The target was a spirochaete nucleoid-associated protein of the YbaB/EbfC family: MFDLKKILEQANKIKAKSEQLKQTLSTIEIEGKAGGDFIIIKGLASGNITSVTISDELWNLKDKEMMQAMILGAVNNFLATQKEKIEELSREQMGDLDIPDIFNSFIK

The starting binder was a nanobody: EVQLQASGGGLVQPGGSLRLSCAASGIDLRVTVMSWYRQAPGKQREVVATISGRGYTKYQDSVEGRFTISRDMAKNTVYLQMNSLKPEDTAVYFCNARPFFGDSSEYWGQGTQVTVSS

Predicted complex (target, then binder):
Amino acid sequence: MFDLKKILEQANKIKAKSEQLKQTLSTIEIEGKAGGDFIIIKGLASGNITSVTISDELWNLKDKEMMQAMILGAVNNFLATQKEKIEELSREQMGDLDIPDIFNSFIK
Amino acid sequence: EVQLQASGGGLVQPGGSLRLSCAASGIDLRVTVMSWYRQAPGKQREVVATISGRGYTKYQDSVEGRFTISRDMAKNTVYLQMNSLKPEDTAVYFCNARPFFGDSSEYWGQGTQVTVSS
């Protein structure tokens, strides 16, 4: 038999931790890069991009397709960095969540 | 693993020529910006020539018209043909790779010494 009250209490804890995580992520600056410093994308771990820098070296090559590829690489690197930061902070902030109680509520 | 092996340096008289080679492994030249840099004693490392994945080139003003960057796609190798060499071209020359896929890394080869003197 499920302990519905315990399930709801843990769901509320998870929701509160999720809201706190979103707030924390909005204060953290991260970057994504391609070709070393050829492209640097900066933004918040919550996802808001704040700047894009293109090096003069890349710009002066006048290779449109390479420019597009480098931007794509930097965007993907930014997204990977964001994912890593989210996973890191999620692990750190889930420490007081009562996982055994949730597990016991689903079994039996 | 990315490896860049630069070679072809040496001692040459003013007005002479050398051809540097940079054999690359672990990267695809079609999706990589390749450059030659040089560093003279007591000076900062500076870019000399660059070639994009599409073959567009850019040169430092002091070497334009004398140096030519090129590549052999079958050998995955980048070259720097250096003509009309001057004593001020004396430096350690390095090849550099900046791929746009995967990690955001920049890769350096070991240097090769070019000395231009009488």

The site combined a glycine-rich target loop, Gly35 to Phe38, with a mainly helical surface where hydrophobic Leu61, Met66, Ala69 and Met70 lay among acidic residues. Numbering runs sequentially along each chain, without an antibody scheme. All structures and outcomes here reflect a prediction model's assessment of the interface, and none was measured experimentally. Each mutant was made from, and compared with, the best design so far, called the working design.

## Leucine at 98

Leucine in place of Arg98, in the binder's CDR3, ranked far lower. The arginine had formed a salt bridge with target Asp37, hydrogen-bonded to the Gly35 backbone and rested against Gly35 and Phe38. Leucine could supply neither polar interaction, and the mutant could not be docked with confidence.

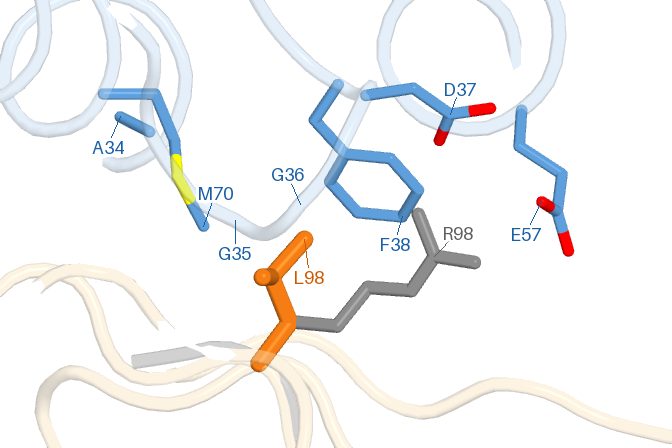
Leucine in place of Arg98, overlaid on the earlier pose near target Gly35, Asp37 and Phe38, with the old side chain gray, the new one orange and target residues blue. Here and below, any dashes link polar atoms that lie close in one sampled model; a bond that most other predictions lack is treated as absent in the text.

## Valine at 57

With valine in place of Thr57 in CDR2, the ranking was essentially unchanged. Neither residue made lasting contact with the target, and the starting design was retained.

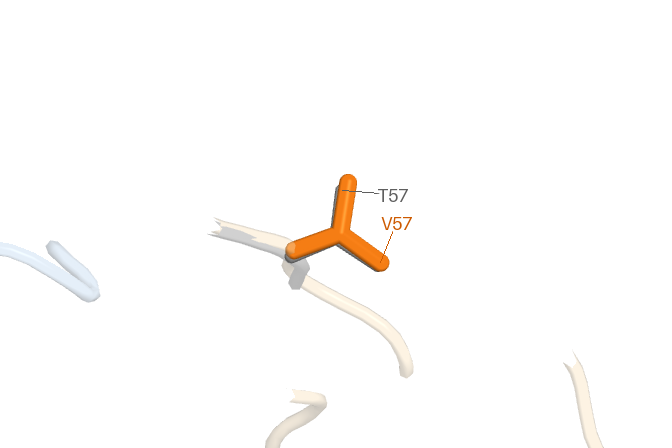
Valine in place of Thr57, with no target residue close enough to draw.

## Isoleucine at 54

Isoleucine in place of Arg54 in CDR2 was predicted to diminish binding. Arginine had touched target Asp63 and Glu65, making a backbone hydrogen bond to the first and a salt bridge with the second. No reliable pose emerged, perhaps because this acidic patch had lost its counter-charge.

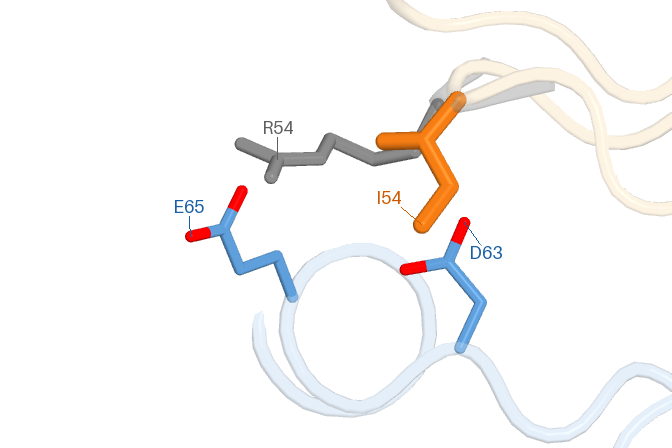
Isoleucine in place of Arg54, beside target Asp63 and Glu65.

## Alanine at 98

The modelled interface deteriorated sharply with alanine in place of Arg98. A methyl group could reproduce neither the salt bridge to target Asp37 nor the side-chain hydrogen bond to Gly35, and the binder's placement became uncertain.

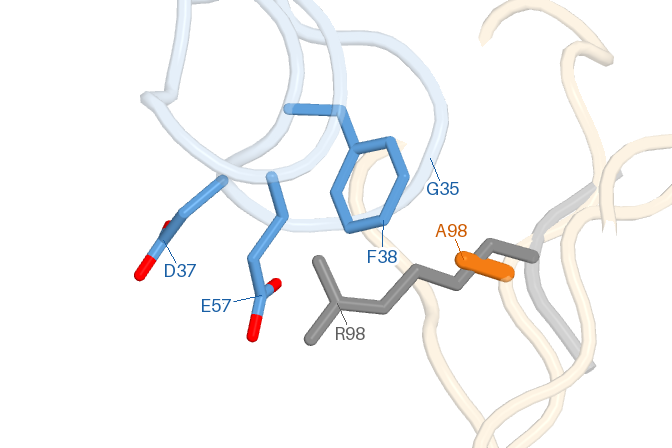
Alanine in place of Arg98, near target Gly35, Asp37 and Phe38.

## Tyrosine at 50

Tyrosine in place of Thr50 in CDR2 ranked lower. Threonine had sat against target Leu61. The much larger ring may have crowded that spot, although the mutant gave no dependable pose in which to check this.

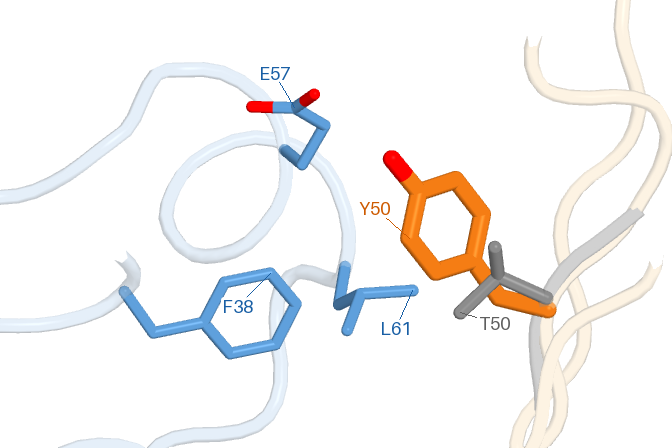
Tyrosine in place of Thr50, near target Phe38, Glu57 and Leu61.

## Threonine at 98

Threonine in place of Arg98 was predicted to diminish binding greatly, and the binding mode was unresolved. Although able to hydrogen-bond, threonine is short and uncharged, suggesting that the target's Gly35 and Asp37 called for arginine's reach and charge.

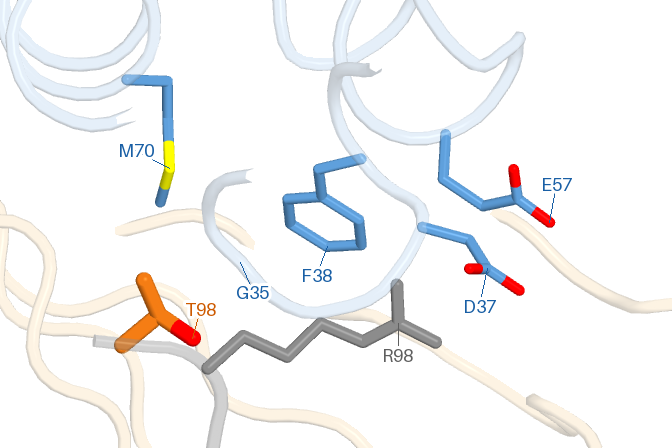
Threonine in place of Arg98, overlaid on the earlier pose near target Gly35, Asp37 and Phe38.

## Leucine at 99

The modelled interface improved with leucine in place of Pro99 in CDR3. Proline had only grazed target Gly35 and Met70, whereas leucine formed a backbone-to-backbone hydrogen bond with Gly35. The gain plausibly came from the main chain, since proline lacks an amide hydrogen to donate. Binder Arg98 also acquired a salt bridge with target Glu57. This mutant became the working design.

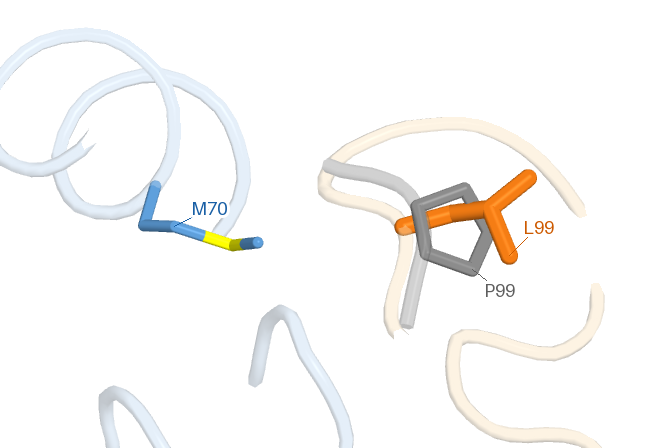
Leucine in place of Pro99, beside target Met70.

## Glycine at 104

A mutant with glycine in place of Ser104 in CDR3 ranked lower. Serine had made no persistent contact, while glycine hydrogen-bonded to target Gly36 through their backbones. Binder Ser52 and Phe100 gained contact with target Met66, but binder Val33, Ser52 and Ser105 lost their packing against Leu61, Asp63 and Ala34, respectively. The new bond apparently did not offset this rearrangement.

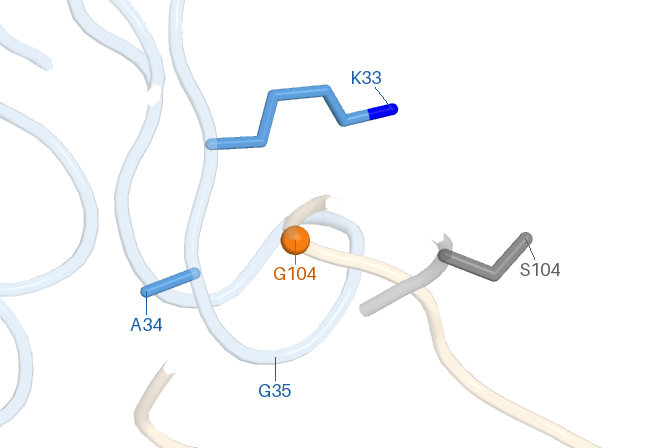
Glycine in place of Ser104, with the old binder overlaid on the new pose near target Lys33, Ala34 and Gly35.

## Arginine at 56

Arginine in place of Tyr56 in CDR2 caused the modelled interface to deteriorate. Like tyrosine, it lay against target Asp63, and it added a hydrogen bond to the Lys62 backbone. These contacts did not explain the decline.

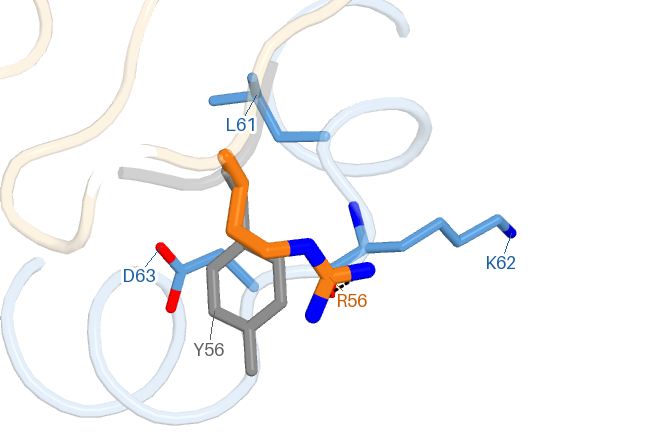
Arginine in place of Tyr56, beside target Leu61, Lys62 and Asp63.

## Tryptophan at 52

Tryptophan in place of Ser52 in CDR2 was predicted to boost binding. It preserved serine's packing and hydrogen bonding with target Asp63 while extending to Leu61 and Met66. An indole, with its broad face and hydrogen-bond donor, probably suited this boundary between hydrophobic and acidic residues.

Binder Tyr37, Lys58 and Phe100 gained contacts with target Glu57, Leu61 and Met66, respectively, while Val33 lost Phe38 and Leu61, and Arg54 stopped packing against Glu65. Trp52 joined Leu99 in the working design.

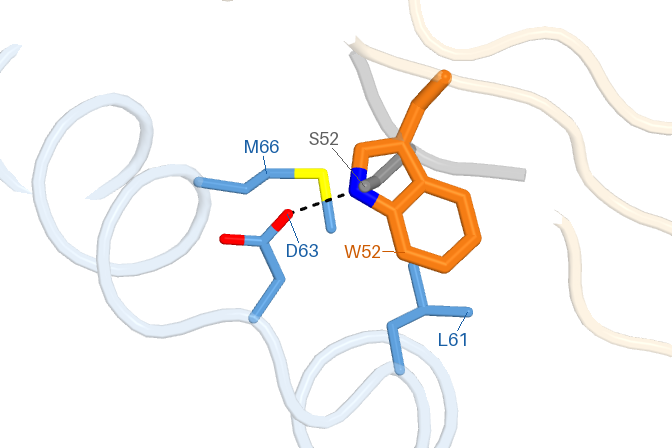
Tryptophan in place of Ser52, beside target Leu61, Asp63 and Met66.

## Aspartate at 35

Aspartate in place of the binder's Ser35, in CDR1, ranked much lower and left the pose in doubt. Serine had only brushed target Glu57, so repulsion between neighbouring carboxylates was a likelier cause than any lost contact.

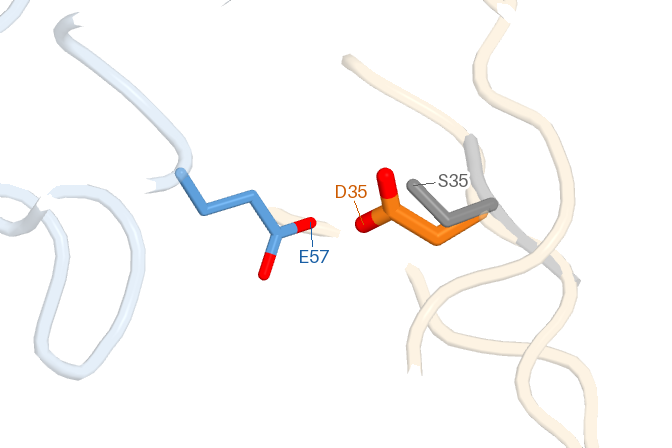
Aspartate in place of Ser35, overlaid on the earlier pose near target Glu57.

## Proline at 98

With proline in place of Arg98, the modelled interface deteriorated severely and no convincing complex formed. Arginine by then paired with both target Asp37 and Glu57, besides contacting Gly35 and Phe38. As with leucine, alanine and threonine, losing the long cationic side chain was the simplest explanation.

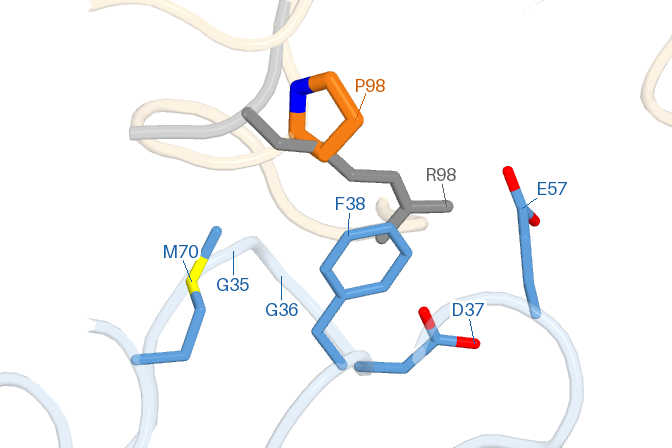
Proline in place of Arg98, overlaid on the earlier pose near target Gly35, Asp37 and Glu57.

## Proline at 99

Proline in place of Leu99, a reversion, was predicted to diminish binding substantially. The backbone bond to target Gly35 gave way to glancing contact with Gly35 and Met70. Binder Ser105 lost its hold on target Ala34, Gly35 and Gly36, while Ser104 took up contacts with Lys33 and Gly36. This shift suggested that residue 99 helped align CDR3 with the target loop.

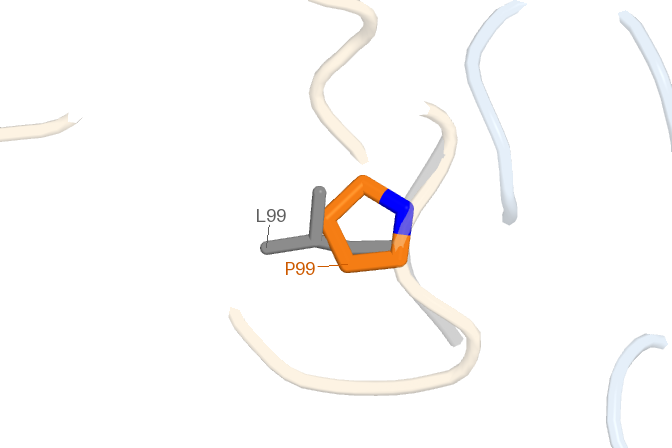
Proline in place of Leu99, with no target residue close enough to draw.

## Tyrosine at 100

Tyrosine in place of Phe100 in CDR3 ranked higher. Both rings lay against target Met66, Ala69 and Met70, and the hydroxyl made no identified hydrogen bond, so the cause remained unclear. Binder Val33 regained target Phe38, while Tyr37's packing and Arg98's salt bridge with Glu57 were lost. The mutation was carried forward.

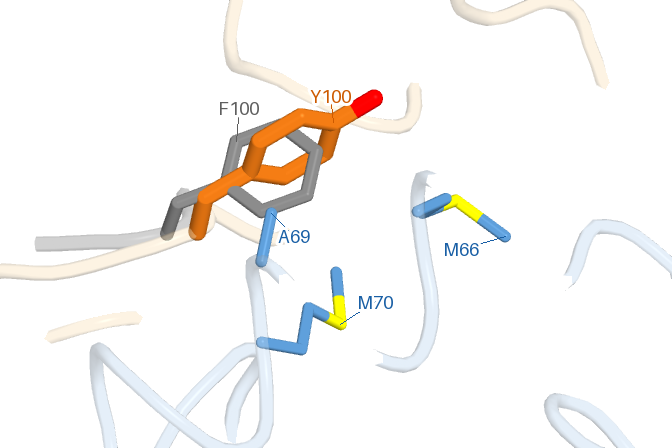
Tyrosine in place of Phe100, beside target Met66, Ala69 and Met70.

## Serine at 50

Serine in place of Thr50 was predicted to diminish binding. Packing against target Leu61 gave way to a marginal contact with Glu57, although binder Arg98 recovered its Glu57 salt bridge. Since tyrosine had also ranked lower, the position seemed to suit threonine's modest size and methyl group.

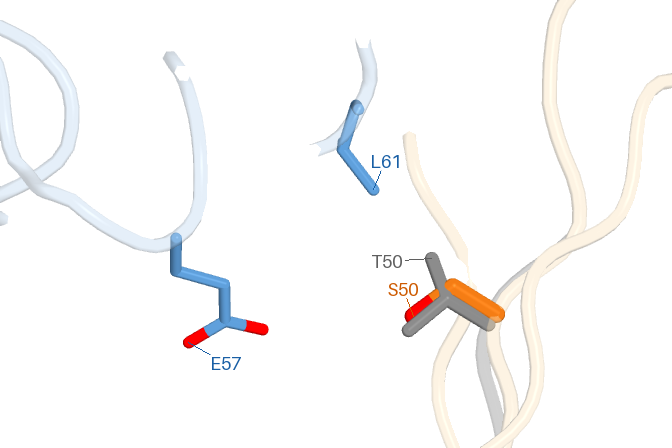
Serine in place of Thr50, near target Glu57 and Leu61.

## Isoleucine at 33

Isoleucine in place of Val33 in CDR1 left the modelled interface ranked about level. Valine had touched target Phe38, and isoleucine additionally reached Leu61, Met66 and Met70. The wider contact brought no evident advantage, and valine was kept.

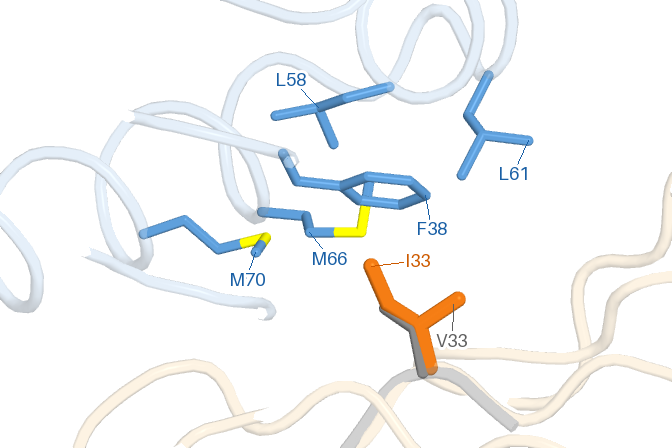
Isoleucine in place of Val33, near target Phe38, Leu61, Met66 and Met70.

## The resulting design and the target's preferences

The best design carried Trp52, Leu99 and Tyr100: EVQLQASGGGLVQPGGSLRLSCAASGIDLRVTVMSWYRQAPGKQREVVATIWGRGYTKYQDSVEGRFTISRDMAKNTVYLQMNSLKPEDTAVYFCNARLYFGDSSEYWGQGTQVTVSS

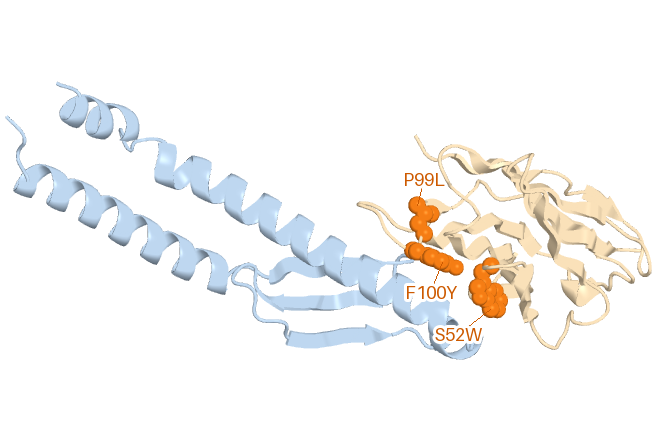
The final complex, with the target pale blue, the binder pale orange and side chains that differ from the start as orange spheres.

This design ranked far higher than the start, although its predicted interface was only moderately confident. The predictions favored a CDR3 fastened to the target's glycine-rich loop, with arginine at 98 engaging Gly35 and Asp37, a residue at 99 capable of backbone bonding, as leucine was, and Ser105 contacting Ala34 through Gly36. On the hydrophobic surface they favored tryptophan at 52, spanning Leu61, Met66 and Asp63, tyrosine at 100 over Met66, Ala69 and Met70, and threonine at 50 against Leu61. Arginine was preferred at 54, by the acidic patch, while either valine or isoleucine served at 33.

The predictions disfavored every tested replacement of Arg98, proline at 99 and aspartate at 35 near target Glu57. Smaller penalties followed tyrosine or serine at 50, isoleucine at 54, arginine at 56 and glycine at 104. Additional contacts alone did not ensure a higher rank.